Substitutions in an antibody Fv directed at a phosphopantetheine attachment domain

The target is a small, largely helical protein from Clostridium saccharoperbutylacetonicum, annotated as a phosphopantetheine attachment site.

Target sequence: MKKILNEIIDYLSKVLTAEKIQEDTQLIEENMLDSLGIVSLLTFIETTFGIDLADDDFDINNFSSPLKIAELIHEHSVEMEK

Starting Fv: VH: EVQLVQSGAEVKKPGASVKVSCKASGYTFTYYLMHWVRQAPGQGLEWMGRISPRNGKTNYAQKFQGRVTMTRDTSISTAYMELSRLRSDDTAVYYCARINQGYWGQGTLVTVSS VL: QSVLTQPPSVSEAPRQRVTISCSGSSSNIGVALVHWYQQLPGKAPKLLIYYDDERPAGVSDRFSGSKSGTSASLAISGLQSEDEADYYCAAVDLSLRGWVFGGGTKLTVL

In silico complex, binder last:
């Protein structure tokens, strides 16, 4: 999980060019992403980690911070077929 | 160390199918998509599609829809790409890759002789 | 042809500087981070630049990347014969929801 978290932080640090991005940075509450930024982030997650926005149910709270995003990815990586 | 090791070269006749394997090591296989990219002799890189090792879900480039099937076996950390109804212009080196991170298999030459 | 457009070839003398362009659109380079790959003859592609301008460990600082609008550029300074290779830009495309590559540029060091 640390590797996923670091990859999310590295991506966000590059795209946002904002101050230091940390695991608990409040992306949604602090309005750090505009509509295009949200779409770009979701696309990055989908094309890197395979979370399918069309098929999977997502809660907006899963994207509230880099740590929450990393937890989402980790939880989705555990499940196997049924 | 991340490694992607692919199956050996194949020679096929037109109309046949080929299945290339890609064994992953050095990372958690289910965390990342596996992409397949091919390169015809003297040509550029062509993205074919991707598979999620977590759930087996795929997304194929339109050009290959209907001819390509990507699968995986999580118990041995191996991804597969099968291309059916082969033509001579399917002759290429086929790569598995984690494109965002820059990890590529060594490539598998598939030759389709008429 | 390719979704991202690159010149088919470029050439320049040793020790000089060359740039390789990559033209895309608002659905890829305009909103996504650009990677550059180097491919030596007979080898798999090697990641040279990621996230527009970052170099992986072990990549010489003679290689640099930049992006403006929907176009990206790879610059190679201090050209050496070992730099003769094919170079590809790559990005995610939001419309295709997948990776796209440039057509590739063959670099010759004269």
């Amino acid at each position: 999980m640390k590797k996923i978290l670091n990859e999310i932080i590295d991506y966000l640090s590059k795209v946002l060019t904002a101050e230091k991005i940390q695991e608990d940075t409040q992306l949604i509450e602090e309005n750090m992403l505009d509509s295009l930024g949200i779409v770009s982030l979701l696309t990055f997650i989908e094309t890197t980690f395979g979370i399918d926005l069309a098929d999977d149910d997502f809660d907006i709270n899963n994207f509230s911070s880099p740590l929450k995003i990393a937890e989402l990815i980790h939880e989705h990586s555990v499940e196997m077929e049924k | 160390e991340v490694q992607l090791v692919q199956s050996g070269a194949e020679v096929k006749k037109p109309g046949a199918s080929v299945k290339v394997s890609c064994k992953a090591s050095g990372y958690t296989f289910t965390y990342y998509l596996m992409h397949w990219v091919r390169q015809a002799p003297g040509q550029g890189l062509e993205w074919m599609g991707r598979i999620s090792p977590r759930n087996g879900k795929t997304n194929y480039a339109q050009k290959f829809q209907g001819r390509v099937t990507m699968t995986r076996d999580t118990s041995i950390s191996t991804a597969y790409m099968e291309l059916s109804r082969l033509r001579s212009d399917d002759t290429a080196v086929y790569y598995c890759a984690r494109i965002n991170q820059g990890y590529w298999g060594q490539g598998t030459l598939v030759t389709v002789s008429s | 042809q390719s979704v991202l457009t690159q010149p088919p070839s470029v050439s320049e003398a040793p020790r000089q500087r060359v740039t390789i362009s990559c033209s895309g659109s608002s659905s890829n380079i305009g909103v996504a981070l650009v990677h550059w790959y180097q491919q030596l003859p007979g080898k798999a592609p090697k990641l040279l630049i990621y996230y527009d301008d970052e170099r992986p460990a072990g990549v010489s600082d003679r290689f640099s990347g930049s992006k403006s609008g929907t176009s990206a550029s790879l610059a190679i300074s201090g050209l050496q014969s070992e730099d003769e290779a094919d170079y590809y830009c790559a990005a995610v495309d939001l419309s295709l929801r997948g990776w796209v590559f440039g057509g590739g540029t063959k670099l010759t060091v004269l």

The site spans the helical face bearing E7, Y11 and K14, the helix running through T43 to T48, the following loop around G50, and the region near S77. Numbering is sequential along each chain. Binder residues are marked heavy-chain or light-chain, and unmarked residues belong to the target. All structures and binding outcomes here are computed, and none is measured. Each candidate is compared with the reference, the best design so far.

1. The first candidate combines heavy-chain Y31->W and light-chain V92->T. The tyrosine, in CDR-H1, rests on I4 and S77 and hydrogen-bonds to H74; the valine, in CDR-L3, touches T47. Computed binding goes down sharply, and the starting design remains the reference. No reliable complex is predicted. Losing the hydroxyl or crowding the site with a larger ring may matter, but the substitutions cannot be separated.

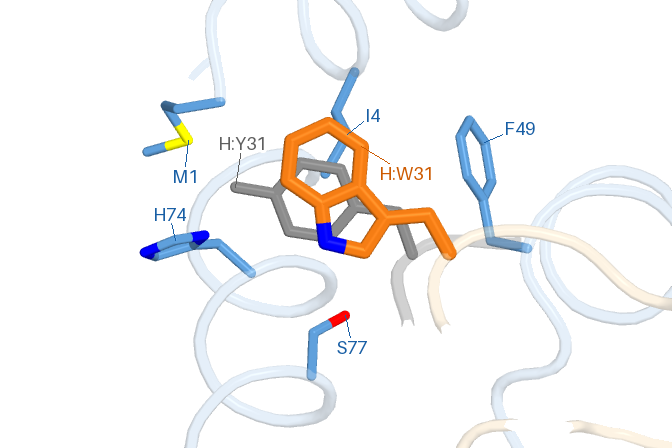
Heavy-chain Y31->W near target I4, H74 and S77, with the old side chain gray, the new one orange and target residues blue. Throughout, dashed lines are the polar contacts of just the one model drawn; a bond that most other predictions lack is treated as absent in the text.

2. Heavy-chain R54->L replaces a CDR-H2 residue that pairs with D56, bonds to the H76 backbone and touches H76 and S77. Light-chain Y51->H alters a CDR-L2 ring lying against Y11 and K14. Computed binding goes far down, with no dependable pose. Leucine cannot make the polar contacts and histidine offers less packing surface, so either could contribute.

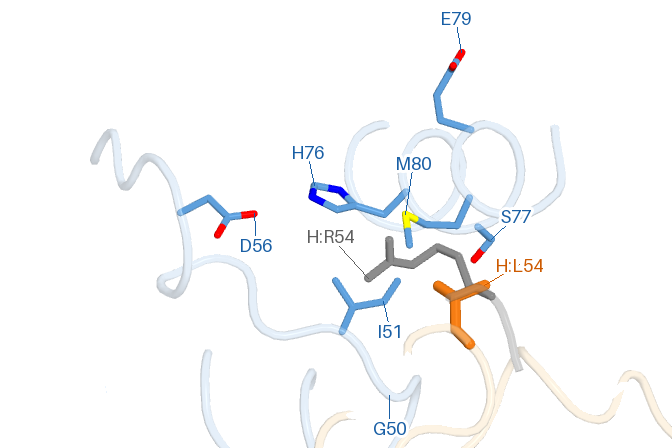
Heavy-chain R54->L near target D56, H76 and S77.

3. This candidate carries heavy-chain Y32->R, light-chain Y51->K and light-chain R97->K. The first tyrosine bonds to E7 and touches E7 and F49, the second contacts Y11 and K14, and the arginine pairs with E46. The result is a large drop in computed binding. The model finds no convincing placement, perhaps because flexible cations substitute poorly for flat rings, especially beside positively charged K14.

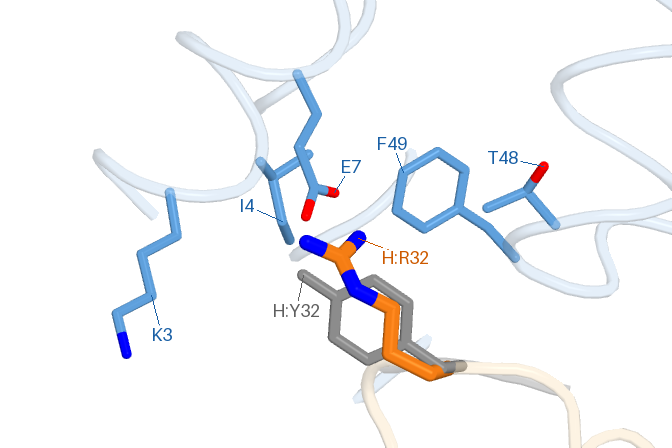
Heavy-chain Y32->R laid onto the earlier pose, near target E7 and F49.

4. Heavy-chain L33->P is paired with light-chain D53->N. The leucine contacts T47 through G50 and shares a backbone hydrogen bond with T48; the aspartate forms a salt bridge with K14. Computed binding goes up, and both substitutions enter the reference. Proline, lacking an amide hydrogen, loses the backbone bond but still touches T48, F49 and G50, while asparagine hydrogen-bonds to K14. Heavy-chain S52 gains contact with G50 and heavy-chain R50 packs against E46, suggesting that a closer CDR-H2 fit offsets the losses.

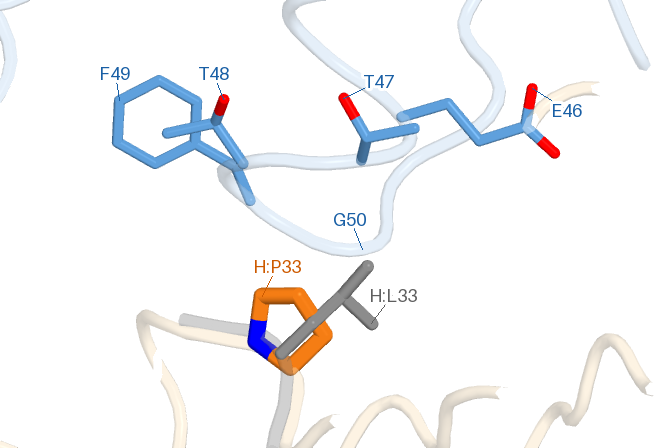
Heavy-chain L33->P beside target T47, T48, F49 and G50.

5. The substitutions are heavy-chain Y32->H, heavy-chain R54->K and light-chain V92->Y. In the reference these positions contact E7 and F49, S77, and T47, respectively. Computed binding goes down. The Fv adopts a different pose: histidine bonds to the G50 backbone, lysine reaches D52, D55 and D57, and the new tyrosine touches T47. These contacts apparently fail to replace the earlier arrangement, including its E7 bond.

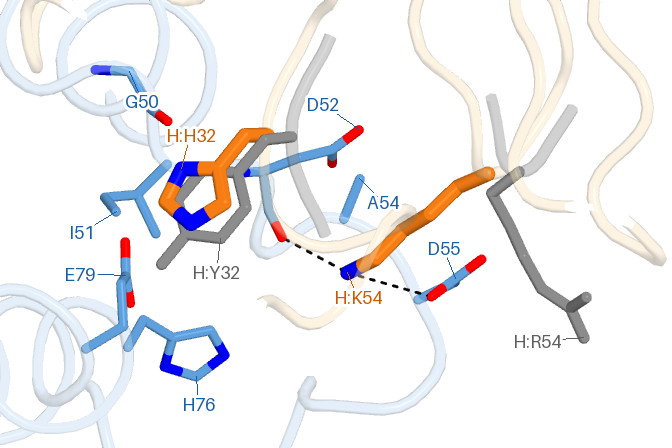
Heavy-chain R54->K and Y32->H near target G50, D52 and D55, with the old binder laid onto the new pose.

6. Heavy-chain R54->L returns alongside light-chain Y51->F and V92->A. The original residues touch S77, D10 and K14, and T47, respectively. Computed binding goes down steeply, and no pose is trustworthy. The substitutions remove a charge, a hydroxyl and some packing surface, but the contacts do not show which loss matters.

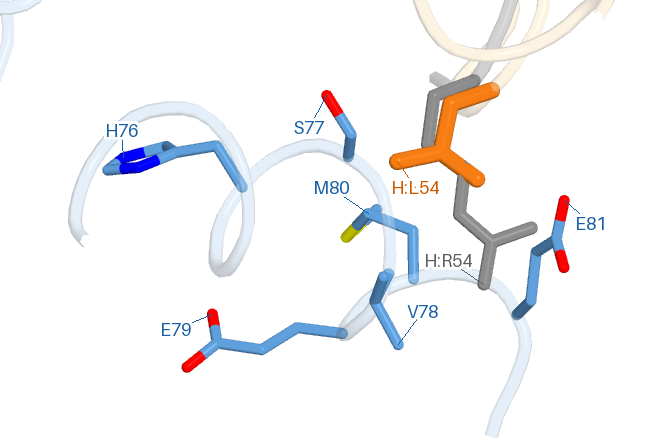
Heavy-chain R54->L near target H76, S77 and E79.

7. Heavy-chain R50->Y and light-chain R97->Y replace arginines that both form salt bridges with E46. The former also touches T47, and the latter also pairs with D52. Here computed binding goes down. The heavy-chain tyrosine hydrogen-bonds to E46, while the light-chain tyrosine only grazes T43. Removing both positive charges from this acidic patch is a plausible cause.

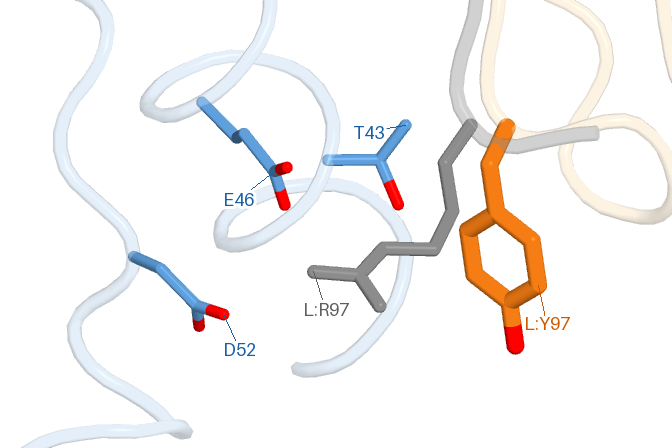
Light-chain R97->Y near target T43, E46 and D52.

8. Heavy-chain Y32->F removes the hydroxyl from the ring contacting E7 and F49, and light-chain L94->V shortens a side chain resting on S40 and T43. Computed binding goes down. Phenylalanine keeps F49 but loses E7, whereas valine retains its contacts and adds V39. The missing hydrogen bond is the likelier cost, despite small gains elsewhere.

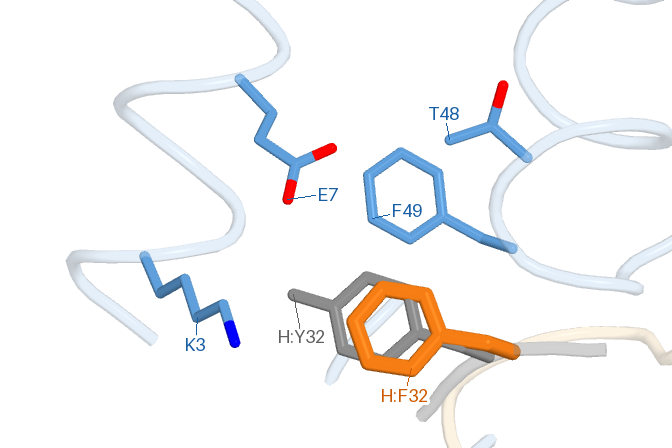
Heavy-chain Y32->F near target E7 and F49.

9. Heavy-chain Y32->F, at the E7 and F49 contact, now accompanies heavy-chain N100->R and light-chain V92->E. The CDR-H3 asparagine touches T48, and the valine touches T47. This time computed binding goes down by a wide margin. The E7 bond is again absent, although arginine reaches F44 and bonds to T48, and glutamate bonds to T47. Partly burying charged groups may cost more than their hydrogen bonds return.

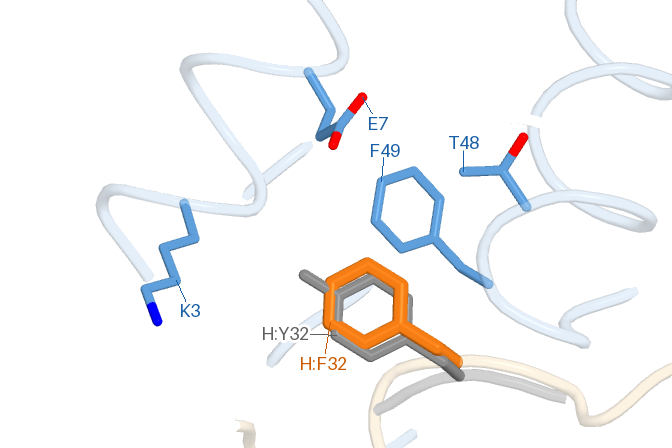
Heavy-chain Y32->F with target K3, E7, T48 and F49.

10. Heavy-chain P33->A changes the residue lying on T48, F49 and G50, while light-chain G98->R changes one that only brushes T47. Computed binding goes up, making this the reference. Alanine restores the backbone hydrogen bond to T48, and the arginine remains marginal. Light-chain L94 gains V39, and light-chain R97 loses D52. The likely advantage is a small side chain with a free backbone amide.

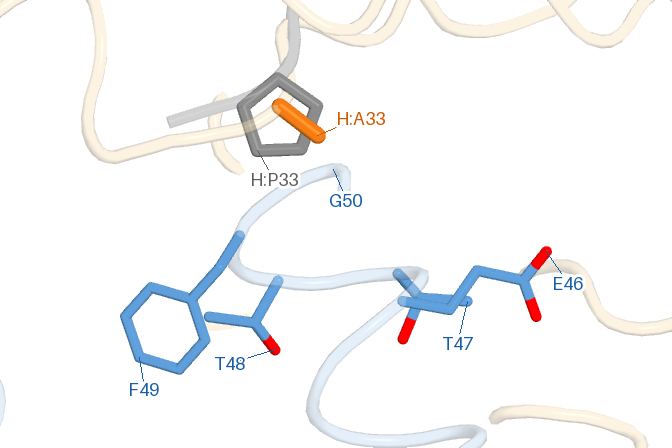
Heavy-chain P33->A beside target T48, F49 and G50.

11. The candidate combines heavy-chain S52->Y, heavy-chain R54->I and light-chain R98->G. The serine touches G50 and bonds to its backbone; the heavy-chain arginine now pairs with D55 and contacts H76 and M80; the light-chain arginine skims T47. Computed binding goes up, and all three substitutions are carried forward. Tyrosine lies across E46, G50, I51 and D52 and bonds to the E46 backbone, while isoleucine packs against S77, V78 and E79. Heavy-chain Y31 and A33 gain backbone bonds to G50 and F49, respectively. Broader packing and closer backbone pairing probably outweigh the lost salt bridge, though no substitution is isolated.

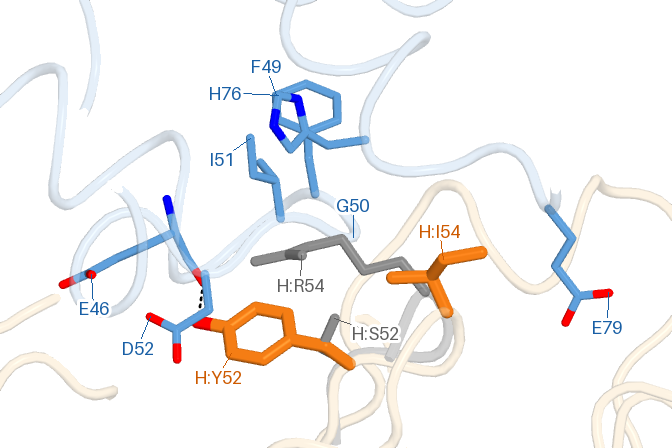
Heavy-chain R54->I and S52->Y near target E46, G50, I51, D52 and E79.

12. Heavy-chain Y52->F is tested with light-chain Y51->R and E54->D. The first tyrosine covers G50 to D52 and bonds to the E46 backbone, the second contacts D10, Y11 and K14, and the glutamate pairs with K14. Computed binding goes down. Phenylalanine loses the bond and shifts toward F49 and S77, arginine touches only K14, and aspartate preserves the salt bridge. Light-chain L94 also loses V39 and S40. The tyrosine replacements seem the likelier causes.

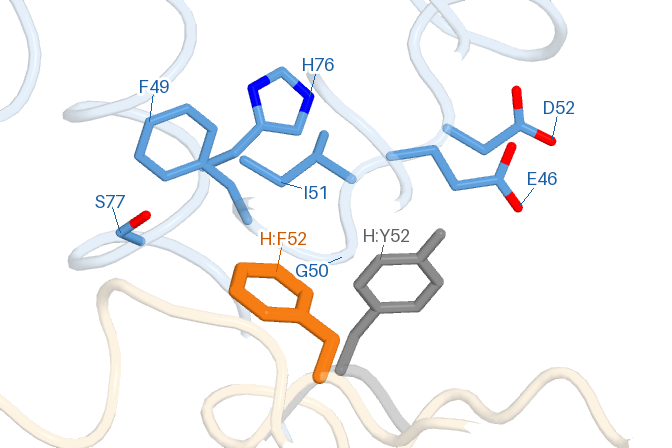
Heavy-chain Y52->F near target E46, F49, G50 and I51.

13. Heavy-chain Y52->R replaces the ring spanning E46 and G50 to D52, and light-chain V31->I enlarges the CDR-L1 contact with L36. A large fall in computed binding follows, without a credible pose. Despite the nearby acids, this location may need a flat ring more than a positive charge, although the isoleucine could also contribute.

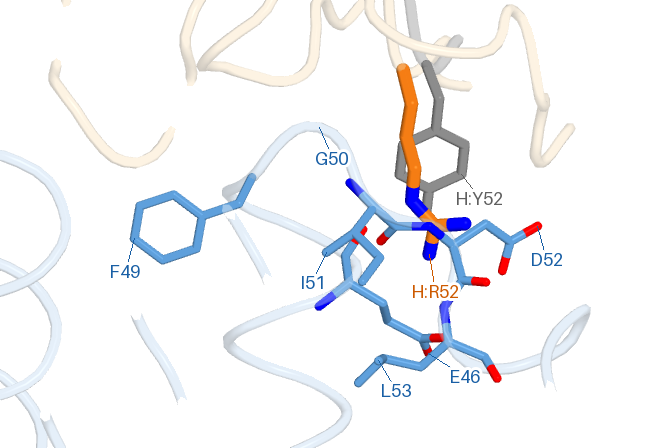
Heavy-chain Y52->R laid onto the earlier pose, near target E46, G50 and D52.

14. Heavy-chain Y32->M and light-chain Y51->K replace the tyrosines facing E7 and F49, and D10, Y11 and K14, respectively. Computed binding goes far down, and the complex cannot be placed with confidence. Every candidate changing either tyrosine has scored below its reference, suggesting that ring and hydroxyl both matter, though neither position is changed alone.

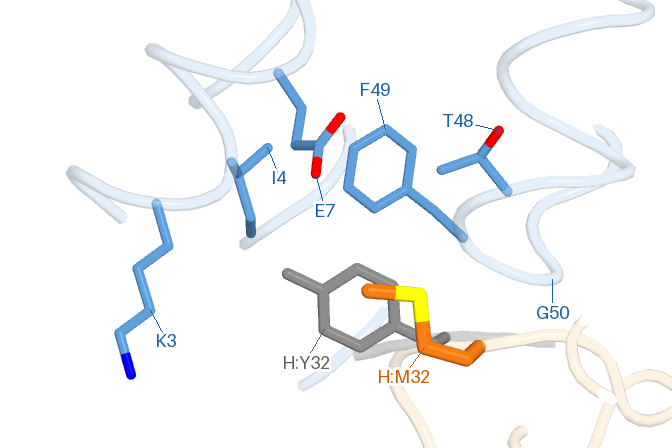
Heavy-chain Y32->M near target E7 and F49.

15. Light-chain L94->I alters the contact with V39, S40 and T43, and light-chain R97->V removes a salt bridge to E46. Computed binding is essentially unchanged, so the reference stays. Isoleucine keeps V39 and T43, valine makes only glancing contacts, and the light-chain V31 backbone gains a bond to S40. This salt bridge appears dispensable, at least with heavy-chain R50 still present.

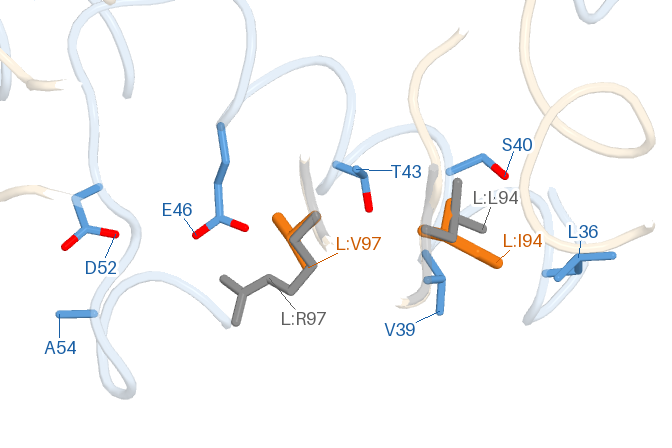
Light-chain L94->I and R97->V near target V39, S40, T43 and E46.

16. Heavy-chain Q101->R changes a CDR-H3 residue that hardly reaches E7 and T48, and light-chain L33->M changes one resting on Y11, K14 and V15. Computed binding goes down. Methionine keeps those contacts, and arginine forms salt bridges with E7 and D10. However, heavy-chain Y31, Y32 and Y52 lose their hydrogen bonds to G50, E7 and E46, respectively. The arginine may compete for E7 and displace the neighboring loops.

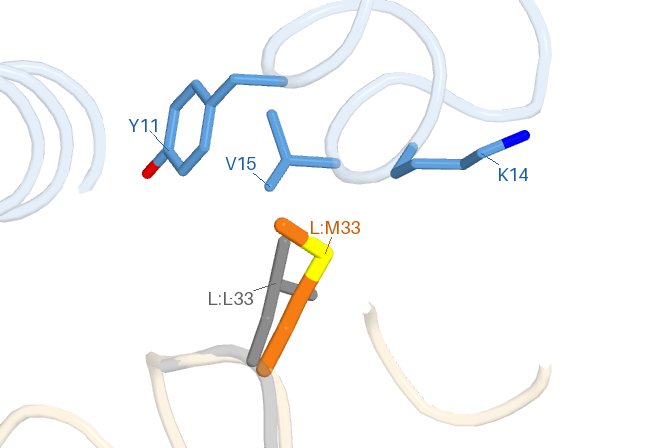
Light-chain L33->M beside target Y11, K14 and V15.

Candidate 11 is the best overall, with a confidently modelled interface and computed binding far above that of the start. Its net substitutions are heavy-chain L33->A, S52->Y and R54->I, and light-chain D53->N.

Final Fv: VH: EVQLVQSGAEVKKPGASVKVSCKASGYTFTYYAMHWVRQAPGQGLEWMGRIYPINGKTNYAQKFQGRVTMTRDTSISTAYMELSRLRSDDTAVYYCARINQGYWGQGTLVTVSS VL: QSVLTQPPSVSEAPRQRVTISCSGSSSNIGVALVHWYQQLPGKAPKLLIYYDNERPAGVSDRFSGSKSGTSASLAISGLQSEDEADYYCAAVDLSLRGWVFGGGTKLTVL

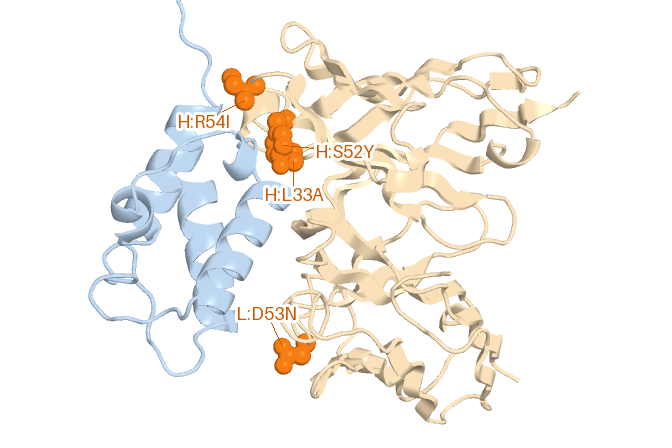
The final complex, with the target pale blue, the binder pale orange and side chains that differ from the start shown as orange spheres.

The predictions favor a binder that pairs its CDR-H1 backbone with target T48 to G50, using a small residue with a free amide at heavy-chain 33. Around this pairing they favor tyrosines: heavy-chain 31 toward H74, heavy-chain 32 toward E7 and F49, heavy-chain 52 across E46 and G50 to D52, and light-chain 51 against Y11 and K14. Isoleucine at heavy-chain 54 suits S77 to E79 in the final context, although candidates with leucine there fare poorly.

The favored design also keeps heavy-chain R50 beside E46, polar partners for K14 at light-chain 53 and 54, and modest aliphatic side chains at light-chain 92 and 94 along the helix from V39 to T47. Light-chain R97 appears more replaceable. Because substitutions are tested in combination, these assignments remain inferences. The predictions disfavor replacing the interface tyrosines, even with phenylalanine, and adding charges near T47, T48 or E7 at the expense of existing hydrogen bonds.